# A nanobody at the surface of a DUF1893 protein

The target is a DUF1893 domain-containing protein from a Candidatus Bathyarchaeota archaeon: MKDLKLAEQRLKEKNFNLLIVKDGETIFATKSQGIRGLLQAIEKIGKQLRGSSVADRIVGRAAALLCAYFKASSVFAVTLSEEGEKMLKENEISYRFENRVPNILNYKRTDICPFEKHVMKLTKPEEAYEKLKSFIDSQN

The starting binder is a nanobody, numbered sequentially rather than by an antibody scheme: QVQLVESGGGLVQVGGSLRLSCVVSGSDFASYLVGWYRQAPGKRREMVADIFFDGNTLYAGSVKGRFTISRDNAKKTSYLQMNNVKPEDTGVYYCRLVDRGSYWGQGTQVTVSS

Modelled complex:
């Protein structure tokens, strides 16, 4: 609870898109858009993410499954999608949010976010990680 | 094995400036968060500044506008530029690297005198 509040406060103070706290200390933060930040955190700091508190501006199904992949303890979302909430609940991750939306849309708001499409039928966090990593890698 | 060595501490007069350095070995460095913390006698260690892999920074409110954290990835070094120092800045300053583990240096003493 205290770590999640700290993560939320620091996220907003500097307009980060993602900020992660563990044991009272920030361990990762970025202004990278979308799911890329969570993938960067997994690649860079690995198992340190276990039990962490994650503040993220936008949490959909993809972000929720990645948080489940590294076994986050709790999540704060500025914007949480219905599918994101479902995945957080199913993976027993405590969460708070400011706004709830049906879907996470692409930048132009013309369609569902490509990351969401890639995981829309996945429930296993490990499969989501591999699929999302492969998708990012294919885009160079 | 990851090693962090702080330097640059010493005696500085109120209102003065001091630059601390943290040289890192045994790590890629460029990919990871580097932070500066400090501890005054009888107080718990507190965050001063963080610099992330992408160059973004975070500062404690008490040092905002006075201290600047930076990094030189080629030299695997982080700097803390301390300007307009105050008596409450006195303490041991520690460098932290967050890669797959959290690593700390042994600290460098900063003493602010009038």
């Amino acid at each position: 609870m205290k770590d999640l509040k700290l993560a939320e406060q620091r996220l907003k103070e500097k307009n980060f898109n993602l900020l992660i706290v563990k044991d009272g200390e920030t361990i990762f933060a970025t202004k990278s858009q979308g799911i890329r930040g969570l993938l960067q955190a997994i690649e860079k700091i690995g198992k340190q993410l276990r039990g962490s508190s994650v503040a993220d501006r936008i949490v959909g199904r993809a972000a929720a499954l990645l948080c489940a992949y590294f076994k986050a303890s709790s999540v704060f979302a500025v914007t949480l999608s219905e599918e994101g909430e479902k995945m957080l609940k199913e993976n027993e991750i405590s969460y708070r949010f400011e706004n709830r939306v049906p879907n996470i849309l692409n930048y132009k708001r013309t369609d569902i976010c490509p990351f969401e499409k890639h995981v829309m039928k996945l429930t296993k966090p490990e499969e989501a990680y591999e699929k999302l990593k492969s998708f990012i890698d294919s885009q160079n | 094995q990851v090693q962090l060595v702080e330097s640059g501490g010493g005696l500085v007069q109120v209102g003065g400036s001091l630059r601390l350095s943290c040289v890192v070995s045994g790590s890629d460095f460029a990919s990871y968060l580097v932070g500066w913390y400090r501890q005054a006698p009888g107080k718990r260690r507190e965050m001063v500044a963080d610099i992330f892999f992408d160059g973004n920074t975070l500062y404690a409110g008490s040092v905002k506008g006075r201290f600047t954290i930076s990094r030189d990835n080629a030299k695997k070094t982080s700097y803390l530029q301390m300007n307009n120092v105050k008596p409450e800045d006195t303490g041991v300053y520690y460098c932290r690297l967050v890669d797959r583990g959290s690593y700390w240096g042994q600290g460098t003493q900063v003493t602010v005198s009038s």

The site centers on target residues E25 to T30, which lie in strand. Nearby are R10, K14, F16 and L19 on one side and a helical stretch including E43, K44, I45 and Q48 on the other. All three of the nanobody's CDR loops make contact, along with framework residues Y37 and W104.

Every structure and binding outcome here is computed, and nothing has been measured.

## CDR1 and its neighboring loops

Once Y32V+R100L is in the sequence, predicted affinity is lower. In CDR1, Y32 lies against target K44, while the shorter valine finds no lasting contact. In CDR3, leucine trades R100's hydrogen bond to the target's E43 backbone for a backbone bond with K44 and packing on I45. The starting design stays.

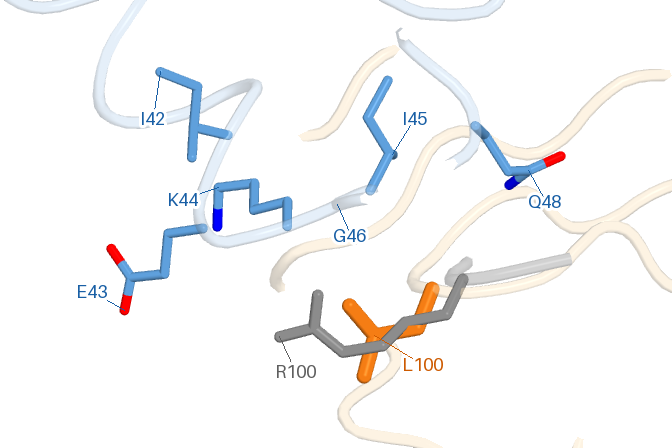
R100L near target E43, K44 and I45, with the old side chain gray, the new one orange and target residues blue. The close-ups each come from a single predicted structure, whose polar contacts are dashed; the text counts only contacts that most of the models share.

Against the starting design, L33M+D99E likely wins on binding and is carried forward. Methionine meets target T26 and I27 just as leucine does, and CDR3's E99 keeps the backbone hydrogen bond to target Q48. These unchanged contacts don't explain the gain.

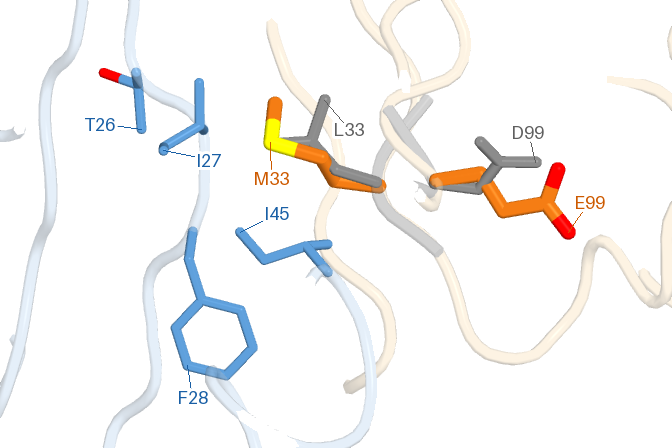
L33M+D99E beside target T26, I27, F28 and I45.

The next candidate carries Y32H+D50E+L58H, and the predicted outcome is a steep decline. The complex cannot be modelled reliably. Beforehand, Y32 rests on target K44, and CDR2's D50 grazes T26 while L58 leans on R10 and K14. A polar histidine may fit poorly along those side chains' hydrocarbon stems.

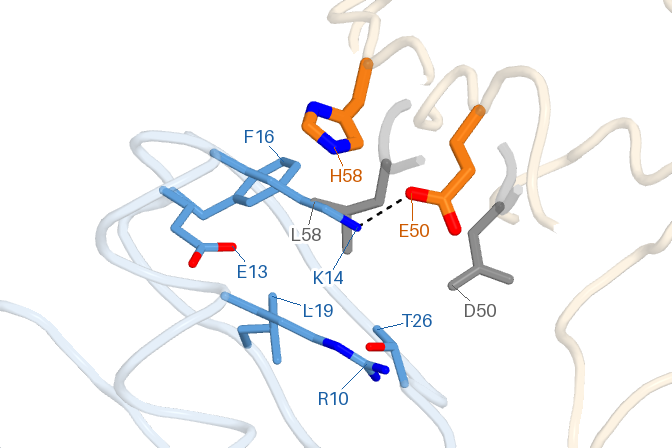
L58H and D50E near target R10, K14, F16 and T26.

S31A+N56D+V98L likely makes a much poorer binder than the best design so far, again without a dependable pose. The original S31 brushes target K44, N56 meets F16 and K31, and V98 sits on I27. A larger leucine could crowd I27, but no replacement is isolated.

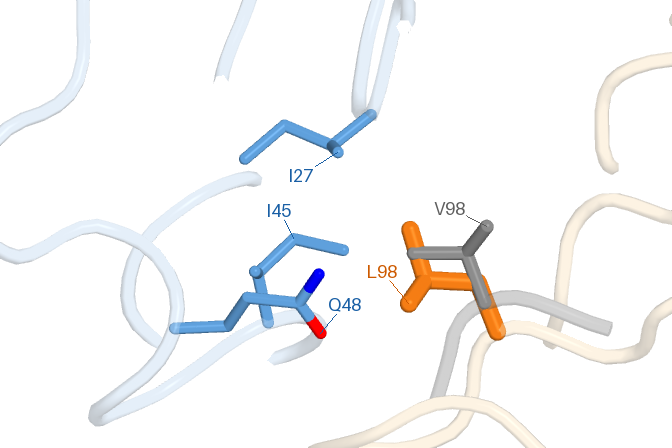
V98L beside target I27, I45 and Q48.

## CDR3 at target Q48

With G101I+S102T, affinity is expected to be higher, and both replacements are kept. Threonine preserves serine's hydrogen bond to target Q48, whereas I101 loses glycine's backbone bond and only skims that residue. Contacts alone don't account for this, though two beta-branched side chains might steady the loop.

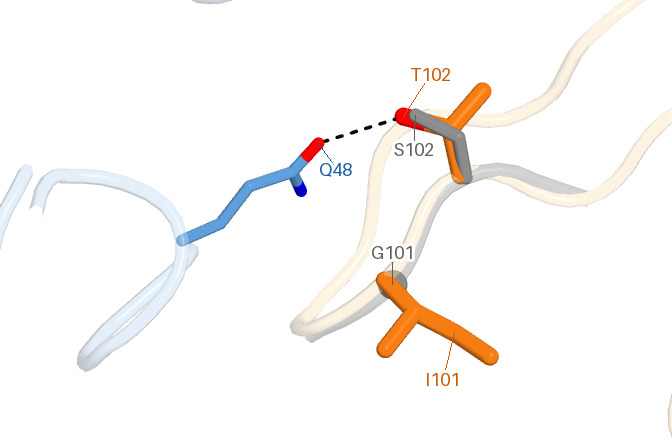
S102T and G101I next to target Q48.

## CDR2 across the strand

Compared with the best design so far, F52T+F53S+N56D likely wins, and it takes over. T52 keeps target A29 but gives up F16 and T26, while binder L58 now reaches T26. S53 exchanges ring packing on F28 and K44 for a hydrogen bond to K44. D56 stays against F16 and K31 and adds a salt bridge to that lysine. Charge pairing and reduced bulk could both help.

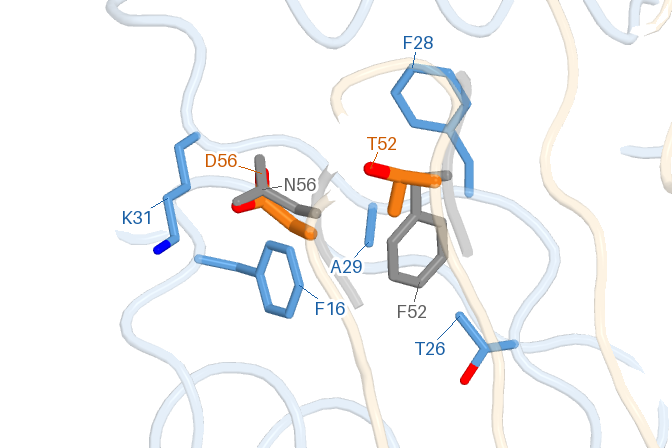
F52T and N56D with target F16, T26, A29 and K31.

Making D50V+D56T+R100W brings a large drop in predicted binding, with no trustworthy placement of the binder. Threonine cannot supply D56's charge for target K31. A bulky tryptophan replaces the flexible R100, which bonds to the E43 backbone and now also touches I45. Valine removes a charge that only grazes T26. Any of these could matter.

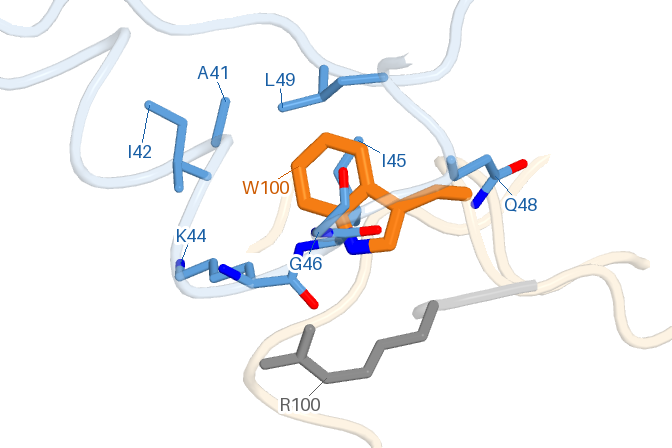
R100W, overlaid on the earlier design's pose, near target K44, I45 and Q48.

D54S+L58M likely gives a far weaker binder. D54's faint contact with target T30 fades with serine. L58 by now nestles among R10, F16, L19 and T26, but methionine holds only F16 and T26. That suggests leucine's branched shape matters beyond simple hydrophobicity.

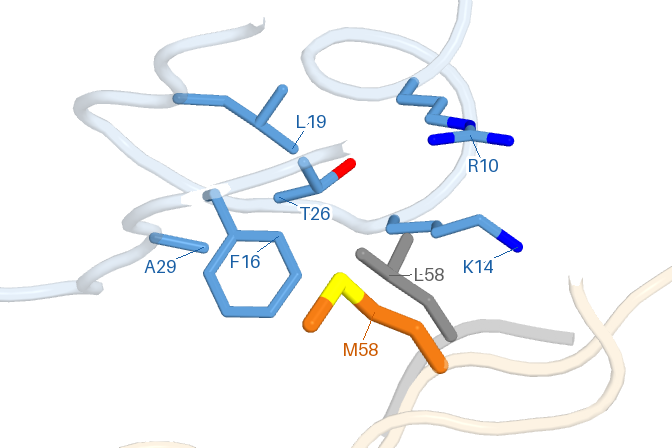
L58M among target R10, F16, L19 and T26.

Once Y32H+S53F is in place, predicted affinity is about the same, so the best design so far stays. Histidine lies on target K44 as tyrosine does, and phenylalanine swaps serine's hydrogen bond for packing on F28 and K44. Binder M33 also picks up F28, and D54 bonds to T30. This patch seems to accept either kind of contact.

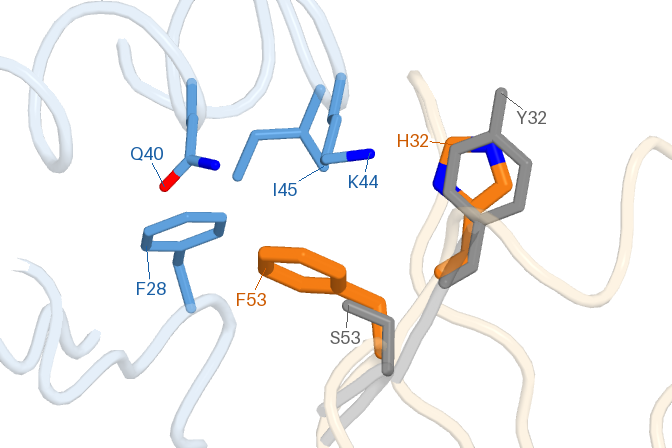
S53F and Y32H near target F28, Q40 and K44.

## CDR2 and the base of CDR3

Against the best design so far, S31G+L58F+R96I likely loses heavily, and no convincing pose emerges. S31's backbone now bonds to target K44, and glycine may loosen it. Phenylalanine may overfill L58's niche. Isoleucine cannot reproduce R96's salt bridge to target E25 or its hydrogen bond to the T26 backbone.

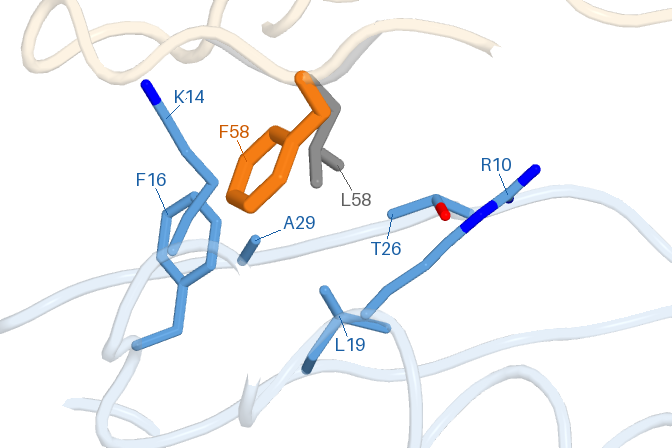
L58F, overlaid on the earlier design's pose, among target R10, F16, L19 and T26.

For T52F+T57E+R96N, the predicted result is a sharp decline, with the binding geometry left uncertain. Phenylalanine restores bulk where T52 touches target A29, glutamate replaces the threonine that hydrogen-bonds to K14, and asparagine lacks R96's reach and charge. Since F52 is accommodated in the starting design, the other replacements look more suspect.

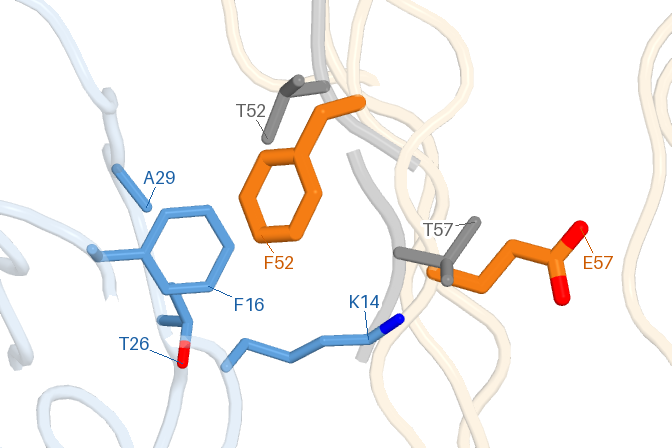
T52F and T57E near target K14, F16, T26 and A29.

T57S+R96S+R100L is likely a much worse binder, and it docks differently. S57 loses the bond to target K14 and just brushes R10, while S96 has no stable partner. Position 100 leaves E43 and I45, its leucine meeting F28, Q40 and K44 and forming a backbone bond with A29. Losing the polar anchors may let the nanobody shift.

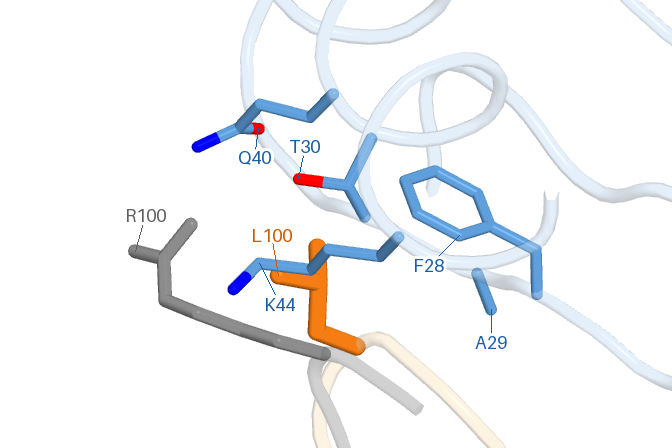
R100L near target F28, A29, Q40 and K44, with the earlier binder overlaid on the new pose.

With S53F+D56N+I101G in the sequence, affinity is predicted to be lower. F53 trades the hydrogen bond to target K44 for packing on F28, T30 and K44, and binder D54 bonds to T30. N56 still touches F16 and K31 but forms no salt bridge. G101, like isoleucine, only skims Q48. Because S53F is tolerated alongside Y32H, the lost charge or a looser CDR3 is the likelier cause.

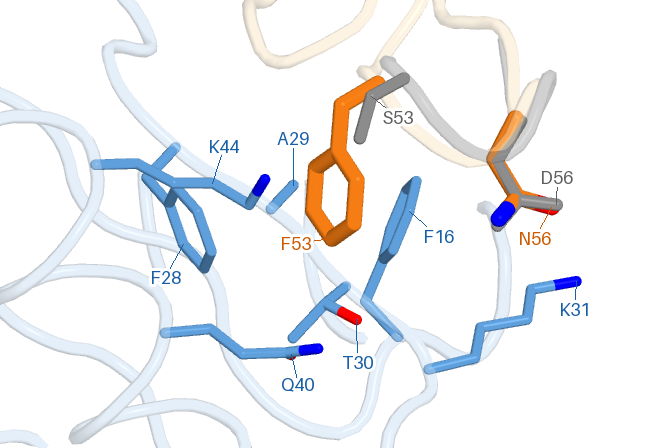
S53F and D56N with target F16, F28, K31 and K44.

Set against the best design so far, D56N+L58I+R96K likely loses by a wide margin. N56 offers target K31 a hydrogen bond in place of the salt bridge. I58 keeps R10 and F16 but misses L19 and T26. K96 holds the T26 backbone yet loses the E25 salt bridge, despite its positive charge. Binder M33 also slides from I27 to F28. Conservative replacements can still change the geometry considerably.

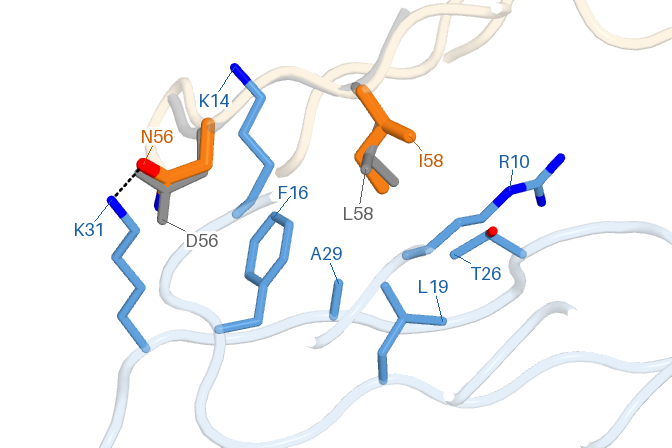
L58I and D56N near target R10, F16, L19, T26 and K31.

## The loops facing the flanking helices

Introducing D56T+E99R+R100P leads to a large predicted decline and no reliable model of the complex. Threonine removes the charge paired with target K31. Arginine reverses the charge at E99, whose backbone bonds to Q48. Proline drops the long side chain beside E43 and I45 and may distort CDR3.

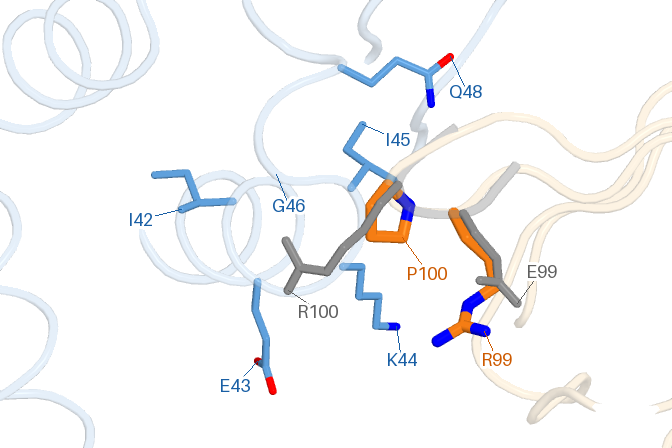
R100P and E99R near target E43, I45 and Q48.

T57Y+T102E likely yields a far poorer binder, whose position cannot be predicted with confidence. The threonines hydrogen-bond to target K14 and Q48, respectively. Both replacements are longer and may overshoot those partners, and the glutamate may also be repelled by target E25.

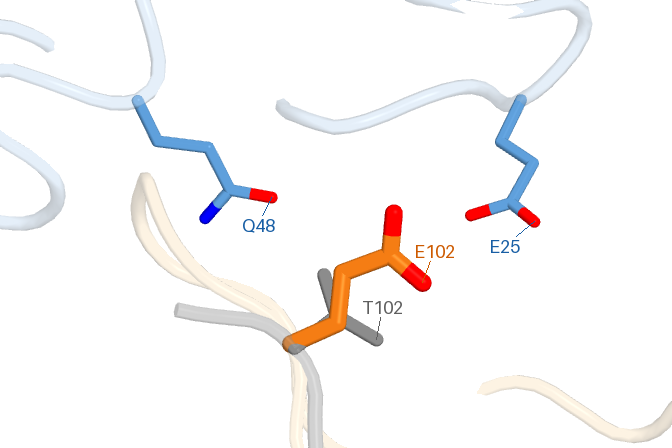
T102E, overlaid on the earlier design's pose, near target E25 and Q48.

## The whole interface

The best design overall carries L33M+F52T+F53S+N56D+D99E+G101I+S102T. It has a confidently modelled interface and is predicted to bind far better than the start.

Its sequence is: QVQLVESGGGLVQVGGSLRLSCVVSGSDFASYMVGWYRQAPGKRREMVADITSDGDTLYAGSVKGRFTISRDNAKKTSYLQMNNVKPEDTGVYYCRLVERITYWGQGTQVTVSS

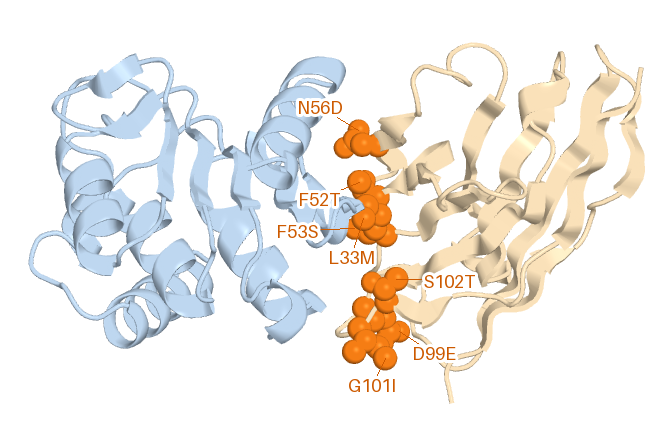
The final complex, with the target pale blue, the binder pale orange and side chains that differ from the start as orange spheres.

Since replacements always come in groups, these preferences are inferences. The predictions favor complementary charges at the ends of the target's strand: binder R96 for E25 and the T26 backbone, and D56 for K31. They also favor leucine at binder position 58, fitted among target R10, F16, L19 and T26. Binder M33 and V98 supply hydrophobic cover around target I27, while Y37 and W104 rest against E25.

Compact hydroxyl side chains suit binder positions 57 and 102, with threonine preferred for bonding to target K14 and Q48. A small T52 fits beside A29, and the long R100 reaches E43 and I45. Near target K44 there is more freedom: binder Y32 with S53 and H32 with F53 are predicted to do about equally well.

The predictions argue against neutralizing D56, adding bulk at 57 or 102, and replacing L58, R96 or R100. At 58 and 96, even close relatives such as isoleucine and lysine lose contacts in the modelled complex.